Target, primosomal replication protein N: MVVNPGNGGQPDNQLVLTGQLLKSAEVRTTPAGIPIARFVIAHQSRRSEAGQVRDVECRMSVVASGQALSAAVRQQPPGTWLKVTGFLSRAGYRAPDLRVALHALKIETVEIPVE

Starting nanobody (numbered sequentially, not by an antibody scheme): QVQLQESGGGLVQAGGSLRLSCAASGTRLSWNVVGWYRQAPGKEREFVATINIEGDTNYADSVKGRFTISRDNAKNTVYLQMNSLKPEDTAVYYCAVVKYNNATSPADVAYWGQGTQVTVSS

Predicted structure:
């Protein structure tokens, strides 16, 4: 019997978000030598909620840890469309409880969305 | 599918003004880096202007101070105001959706418009 390797029996916490890189990612290396990229994507879309179509926008802080993920975003110019798959966590120890960041597990350059 | 349609081109005397419009369907111009390019007879398409989602603009040196790019998000339309026109501005003008901020190469255009002719007579 194959166990689902994604969550491993943990509660669900998954977010997929597509948006434009607002500024070049800032990359810092931990004392252990692990690069961490921090950036923001600007999301815009149209959604139907309760039968009403509305414009949806948000800006999401993204954290990309490790060589592969940080490299994927480091070379991208601002304005590039990225699809980020990952999970949400509190933005930082001293951040307000409701401020979150998207911790990336996958980053893809994607074509400009069509409506 | 994305469609871009320019209008407002025509014949104008040197020193005159024109305003080009570009209406979009299949995408929202407010979500995109949008620009204008032009192609004179016998020449390659060249960058004219871009505007990004933050409203930052970038212009070719040959048009700075004379041309202004703007956008009306409610109408899903981008404009190019062209003042102090010169015969060397004669070209087909194309609206474009561009892949990233401040890109100038035609290779970095994702979608092209149909084009509108601007002719500046001396």

All structures and binding effects described here were predicted by computation, and none was measured in an experiment.

The first step was V98K, in the binder's CDR3. The predicted outcome was a large loss of affinity. V98 had only grazed target I112, yet with lysine there the nanobody could not be placed reliably on the target. So slight a contact did not explain the loss, although a long, charged side chain may have disturbed the base of the loop. The starting design remained the parent sequence.

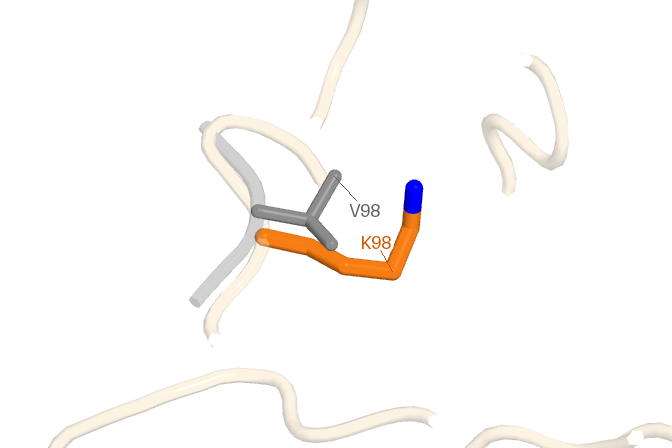
Binder substitution V98K, with the old side chain in gray and the new one in orange; target residues, blue in the close-ups, were too distant to be drawn here. Dashes in these pictures mark polar contacts in a single prediction; the text follows the consensus of the predictions, so the two can differ.

For the E54Q variant, in CDR2, binding was expected to be on par with the parent sequence's. Binder E54 had formed a salt bridge with target R59, whereas glutamine, similar in size but uncharged, only brushed target L22 and R59. The salt bridge therefore seemed to contribute little, as is common for ion pairs exposed to water. The substitution was not adopted at this step.

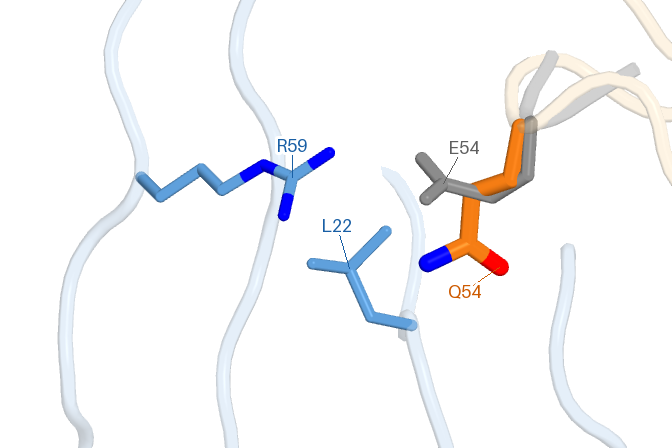
Binder substitution E54Q beside target L22 and R59.

The model indicated that I53L in CDR2, together with N101P in CDR3, greatly weakened the interface. Binder I53 had rested against target Q20, and binder N101 had lain against target P78, sharing a hydrogen bond between their backbones. The variant had no dependable binding mode. Proline lacks an amide hydrogen and restricts the backbone, which could have disrupted that bond, but leucine's different branching might also have mattered. Both were dropped.

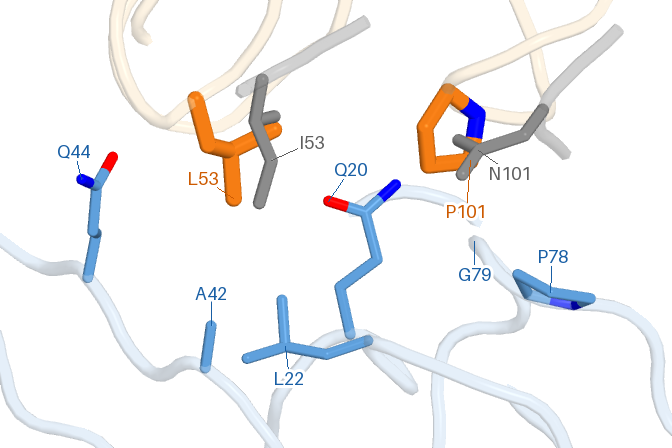
Binder substitutions I53L and N101P with target Q20, L22, A42, Q44, P78 and G79.

R28Y in CDR1, paired with Y100Q in CDR3, was marked in the predictions as probably a far worse binder. Binder R28 had made a salt bridge with target D55 while lying against the like-charged target R46, and binder Y100 had covered target P77 and G79. The pair removed both a charge and an aromatic ring well suited to a proline and glycine surface. No convincing complex emerged, neither substitution could be blamed separately, and the parent sequence stood.

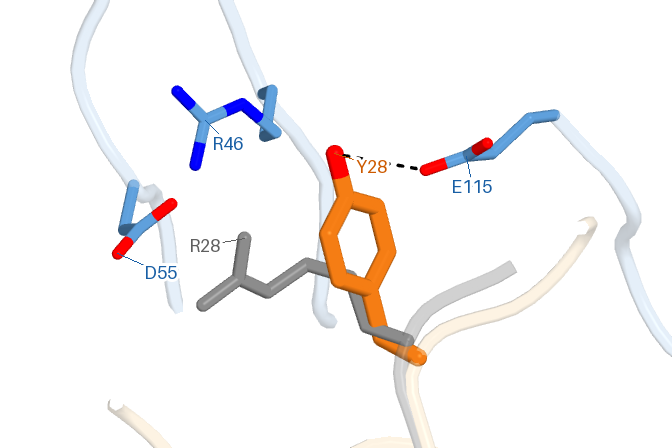
Binder substitution R28Y near target R46, D55 and E115.

Next came G26F in CDR1 with I53P in CDR2. The predicted outcome was a loss of affinity. The backbone of binder G26 had been hydrogen bonded to that of target E115, and binder I53 had contacted target Q20. The variant's position on the target was uncertain. A rigid ring in place of glycine, or a proline constraining CDR2, could each have altered a loop's shape. Neither was kept.

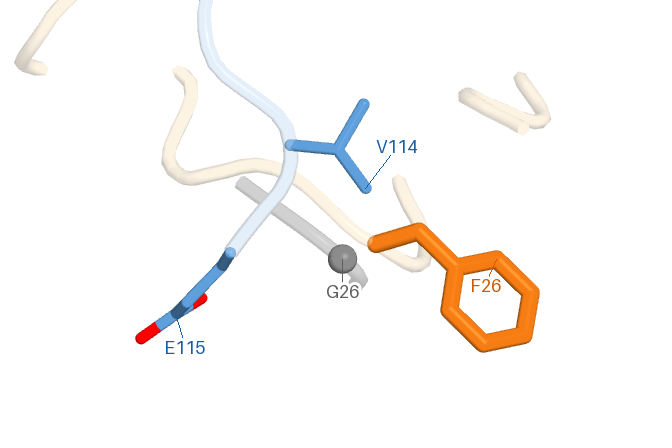
Binder substitution G26F beside target V114 and E115.

With T27L in CDR1 and N101D in CDR3, binding was expected to be stronger than the parent sequence's. Binder T27 had lightly touched target P113 and E115, and leucine made similarly faint contact with target I112 and E115. Aspartate, nearly the same shape as asparagine, preserved the backbone hydrogen bond and packing with target P78. Elsewhere, binder Y111 moved from target I112 to V114. These small shifts did not clearly explain the gain or assign it to either substitution. Both entered the parent sequence.

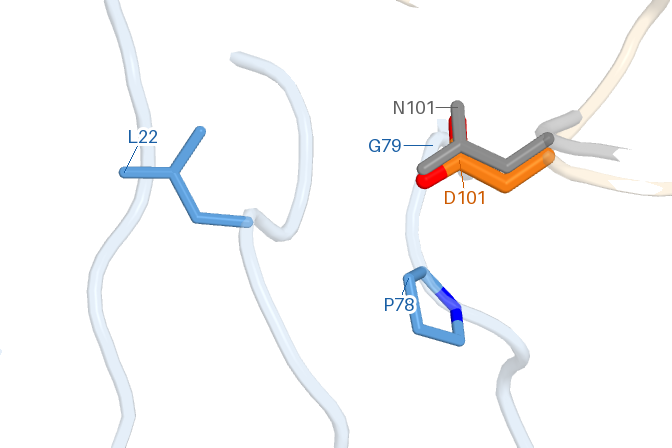
Binder substitution N101D with target L22, P78 and G79.

According to the model, I53A weakened the interface. In the new parent sequence, this CDR2 isoleucine lay against target Q20 and L22, while alanine scarcely reached target Q20 and Q44. Binder W31 picked up a contact with target W81, but that did not compensate. Because it was made alone, this substitution suggested that the position needed more nonpolar bulk than a methyl group could supply. Isoleucine was retained.

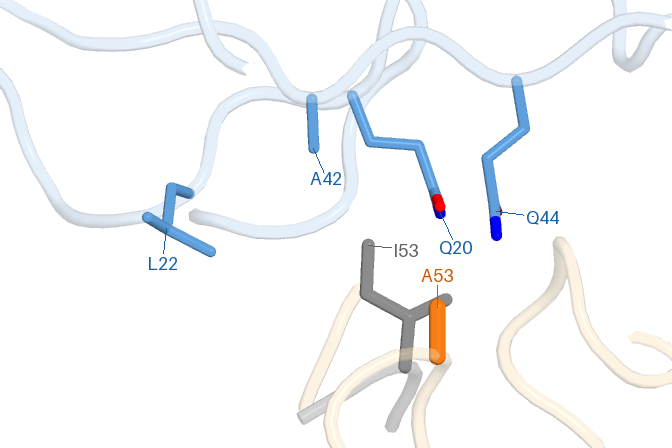
Binder substitution I53A among target Q20, L22, A42 and Q44.

The CDR1 pair L27W and W31V was computed to be probably a much worse binder. Binder L27 had only skimmed target I112 and E115, whereas binder W31 had lain against Q44 and S45 on a target strand. The variant could not be docked with confidence. Valine would cover much less of that strand than an indole ring, though the added bulk at binder position 27 could not be ruled out from this step alone. The pair was discarded.

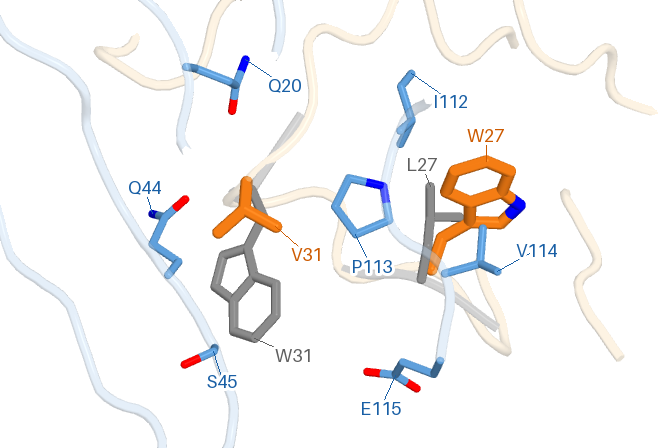
Binder substitutions W31V and L27W, overlaid on the earlier design's pose, with target Q20, Q44, S45 and I112 to E115.

The following step combined R28T in CDR1 with E54Q in CDR2. The predicted outcome was a gain of affinity. Binder R28 had formed salt bridges with target D55 and E115, at the price of sitting near the positive charge of target R46. Threonine instead hydrogen bonded to target R46 and E115, with a backbone hydrogen bond to E115 as well. At binder position 54, glutamine gave up the packing against target L22 and the salt bridge with target R59, touching both only lightly.

Since E54Q alone had been neutral in an earlier background, R28T was the likelier source of the gain, plausibly because it replaced charge repulsion with hydrogen bonding. Both substitutions were carried forward.

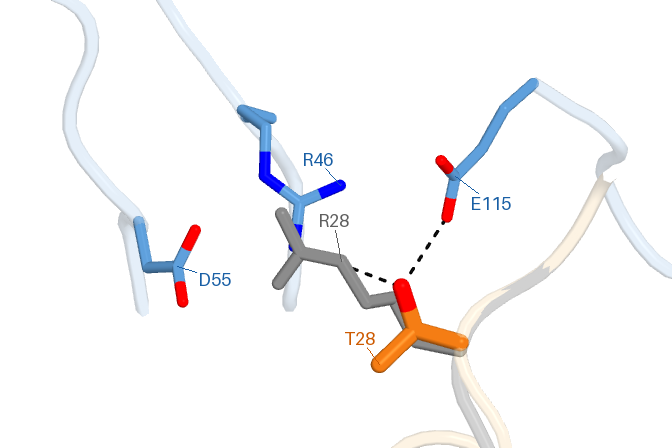
Binder substitution R28T with target R46, D55 and E115.

For the variant carrying N32D in CDR1 and I53L in CDR2, binding was expected to be far weaker than the parent sequence's. Binder N32 had sat at the edge of target W81 and I112, and binder I53 against target Q20. No reliable arrangement was found for the variant. A carboxylate near those nonpolar target residues may have been costly to strip of water, but I53L had also appeared in an earlier unfavorable pair, so the cause stayed open. Neither was adopted.

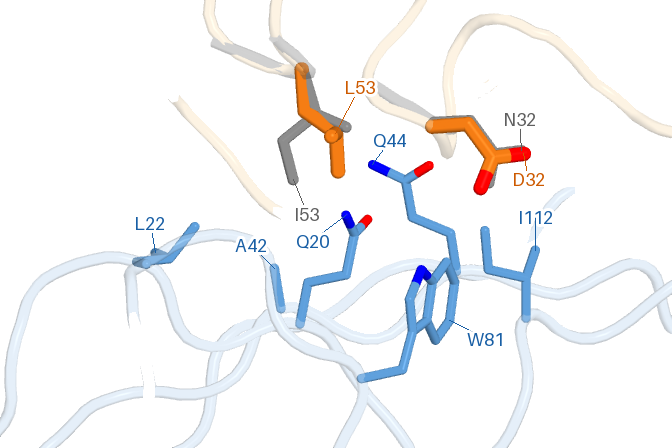
Binder substitutions I53L and N32D, overlaid on the earlier design's pose, with target Q20, L22, A42, Q44, W81 and I112.

The model indicated that G26M, in CDR1, strengthened the interface. Glycine had offered only its backbone hydrogen bond with target E115. Methionine kept that bond and laid its side chain against target V114, so added hydrophobic contact was the likely benefit. Phenylalanine had been tried here only alongside I53P, and that loss could have reflected either the proline or a ring less adaptable than methionine's flexible chain. G26M joined the parent sequence.

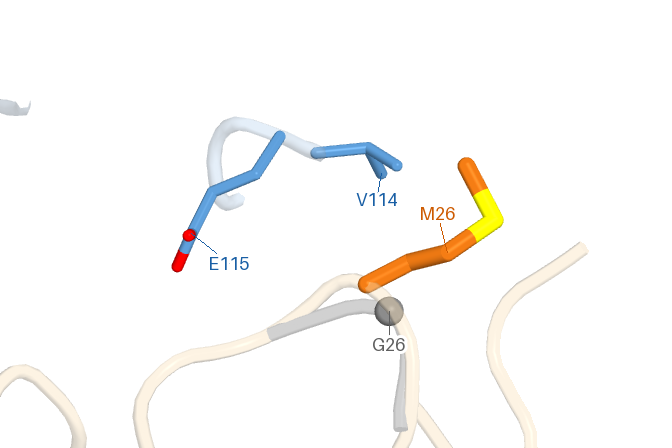
Binder substitution G26M beside target V114 and E115.

L27W on its own was marked in the predictions as probably a neutral change. The CDR1 leucine had loosely bordered target I112 through E115, and tryptophan added a hydrogen bond to the backbone of target P113. Binder V97 gained packing with target I112 and binder Y111 a hydrogen bond to its backbone, while the binder's framework residue V2 lost contact with target V114. These changes may have cancelled out, and leucine stayed. Tolerance of tryptophan here pointed to W31V as the earlier liability, although the parent sequence had since changed.

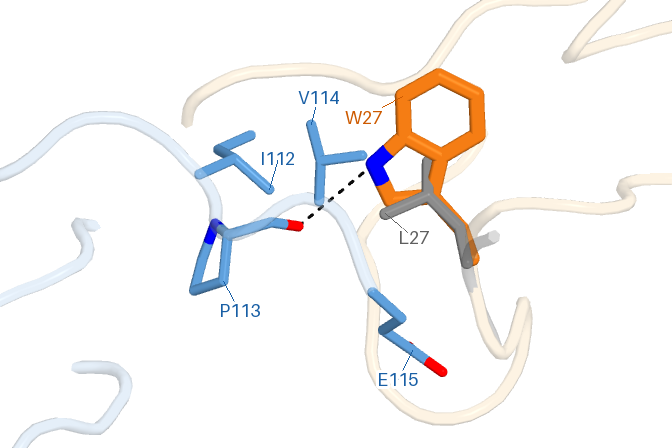
Binder substitution L27W along target I112, P113, V114 and E115.

M26P in CDR1 was then combined with Y111I in CDR3. The predicted outcome was a large loss of affinity. Proline lost methionine's packing against target V114 and the backbone hydrogen bond with target E115, which it now only grazed. Binder Y111 had leaned on target I112 in this parent sequence, whereas isoleucine made no consistent contact with the target. Both changes seemed to loosen the hold on the target's C-terminal residues, in unknown proportions, and both were rejected.

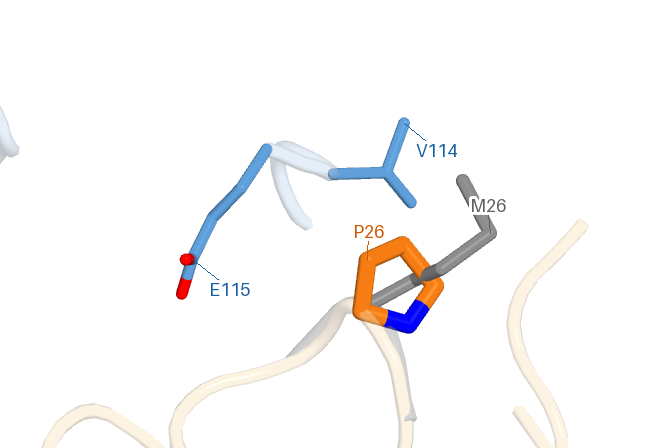
Binder substitution M26P beside target V114 and E115.

For V97I, in CDR3, binding was expected to be about level with the parent sequence's. Valine and isoleucine each made only marginal contact with target I112. The extra carbon preserved the branched, nonpolar character of the side chain but apparently found no further surface to cover. Valine was left in place.

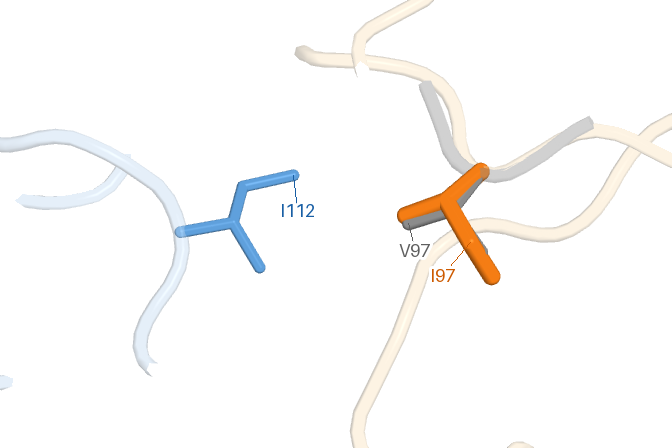
Binder substitution V97I near target I112.

In the model, L27M left the interface essentially intact. Leucine had brushed target I112 through E115, and methionine made equally light contact with target I112, P113 and E115. With leucine, tryptophan and methionine all faring alike, this CDR1 position appeared to accept hydrophobic side chains of quite different shapes. The parent sequence kept leucine.

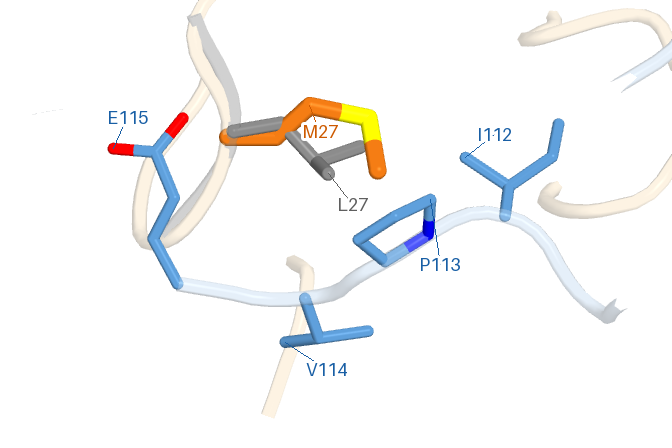
Binder substitution L27M along target I112, P113, V114 and E115.

Q54I in CDR2 with D101V in CDR3 was computed to be probably a far worse binder. In the current parent sequence, binder Q54 lay against target L22 and hydrogen bonded to its backbone, while binder D101 held the packing and backbone bond with target P78. The variant had no trustworthy placement. Isoleucine cannot form side-chain hydrogen bonds, and valine favors different backbone shapes from aspartate, so either could have been responsible. Both polar residues were retained.

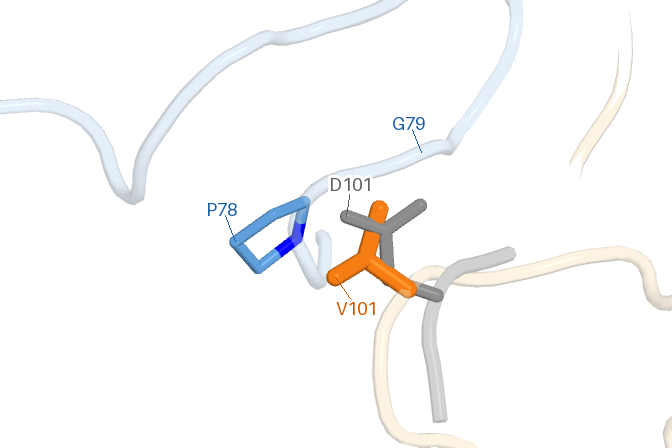
Binder substitution D101V beside target P78 and G79.

The next substitution was A110V, in CDR3. The predicted outcome was a loss of affinity. Valine sat against target I112 as alanine had, but the neighboring binder residue Y111 lost its own contact with I112. The larger, branched side chain probably crowded a spot where alanine had left room for the tyrosine. Alanine stayed.

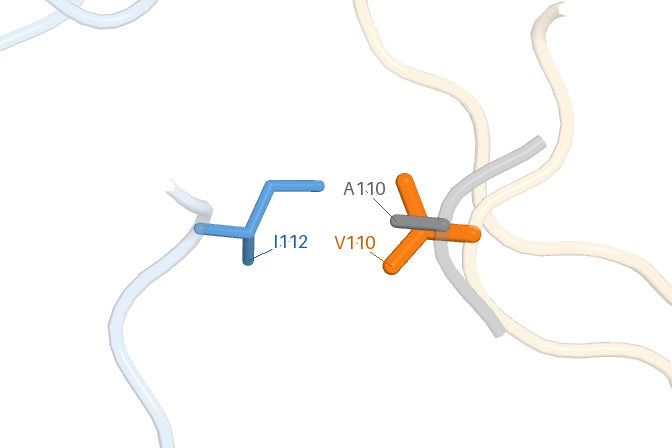
Binder substitution A110V next to target I112.

With N32D in CDR1 and K99R in CDR3, binding was expected to be much weaker than the parent sequence's. Binder N32 had lightly touched target W81 and I112, and binder K99 had skirted target G79, T80, W81 and I112. The variant could not be positioned reliably, which such faint contacts did little to explain. The recurrence of N32D in a large loss was consistent with a penalty for charge near a nonpolar patch, but arginine's bulkier tip could also have interfered. Neither was kept.

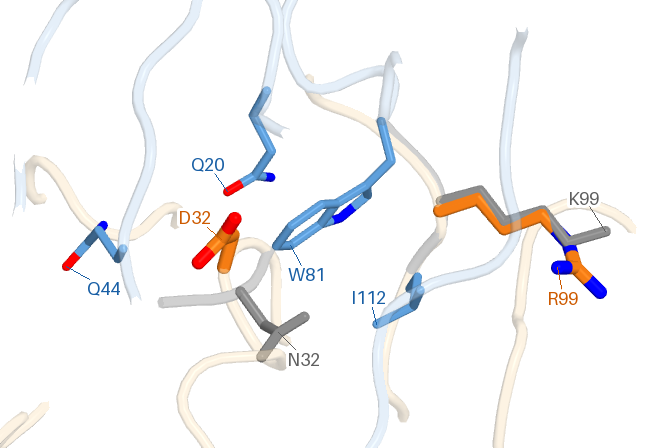
Binder substitutions N32D and K99R, overlaid on the earlier design's pose, with target Q20, Q44, W81 and I112.

The best design overall carried G26M, T27L, R28T, E54Q and N101D. It was predicted to bind far better than the starting nanobody, and its interface was modelled with confidence.

Its sequence was: QVQLQESGGGLVQAGGSLRLSCAASMLTLSWNVVGWYRQAPGKEREFVATINIQGDTNYADSVKGRFTISRDNAKNTVYLQMNSLKPEDTAVYYCAVVKYDNATSPADVAYWGQGTQVTVSS

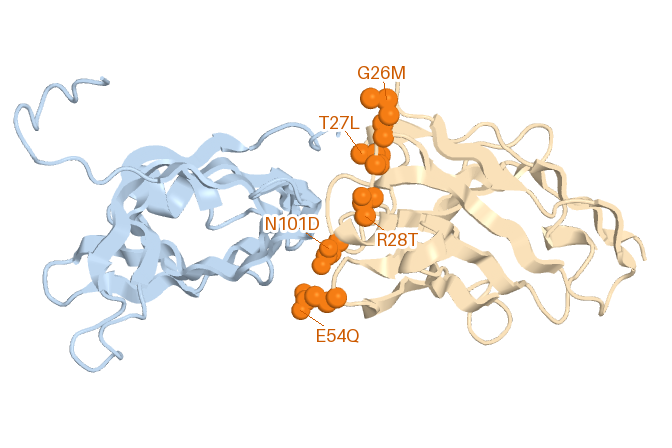
The whole final complex, with the target in pale blue, the binder in pale orange and the side chains that differ from the start as orange spheres.

Taken together, the predictions favored a binder that covered the target's C-terminal residues with hydrophobic side chains while preserving the backbone hydrogen bond to target E115. Binder M26 and V2 met target V114, and a small A110 beside an aromatic Y111 met target I112. At binder position 28, between target R46 and E115, a small, neutral hydrogen-bonding residue appeared preferable to arginine. The rest of the modelled interface relied on the binder's aromatic W31 against target Q44 to R46, its bulky, nonpolar I53 against target Q20, and its Y100 ring over target P77 and G79. Polar binder residues Q54 and D101 added hydrogen bonds to the target backbone at L22 and P78, the latter through its own backbone.

The original salt bridges appeared dispensable, and binder positions 27 and 97 tolerated hydrophobic exchanges without further predicted gain. The predictions argued directly against lysine at binder position 98, alanine at 53 and valine at 110. Less certainly, since these came only in pairs, they disfavored proline at binder positions 26, 53 and 101, aspartate at 32, leucine at 53, branched nonpolar residues at 54 and 101, and removal of the aromatic rings at 31, 100 and 111.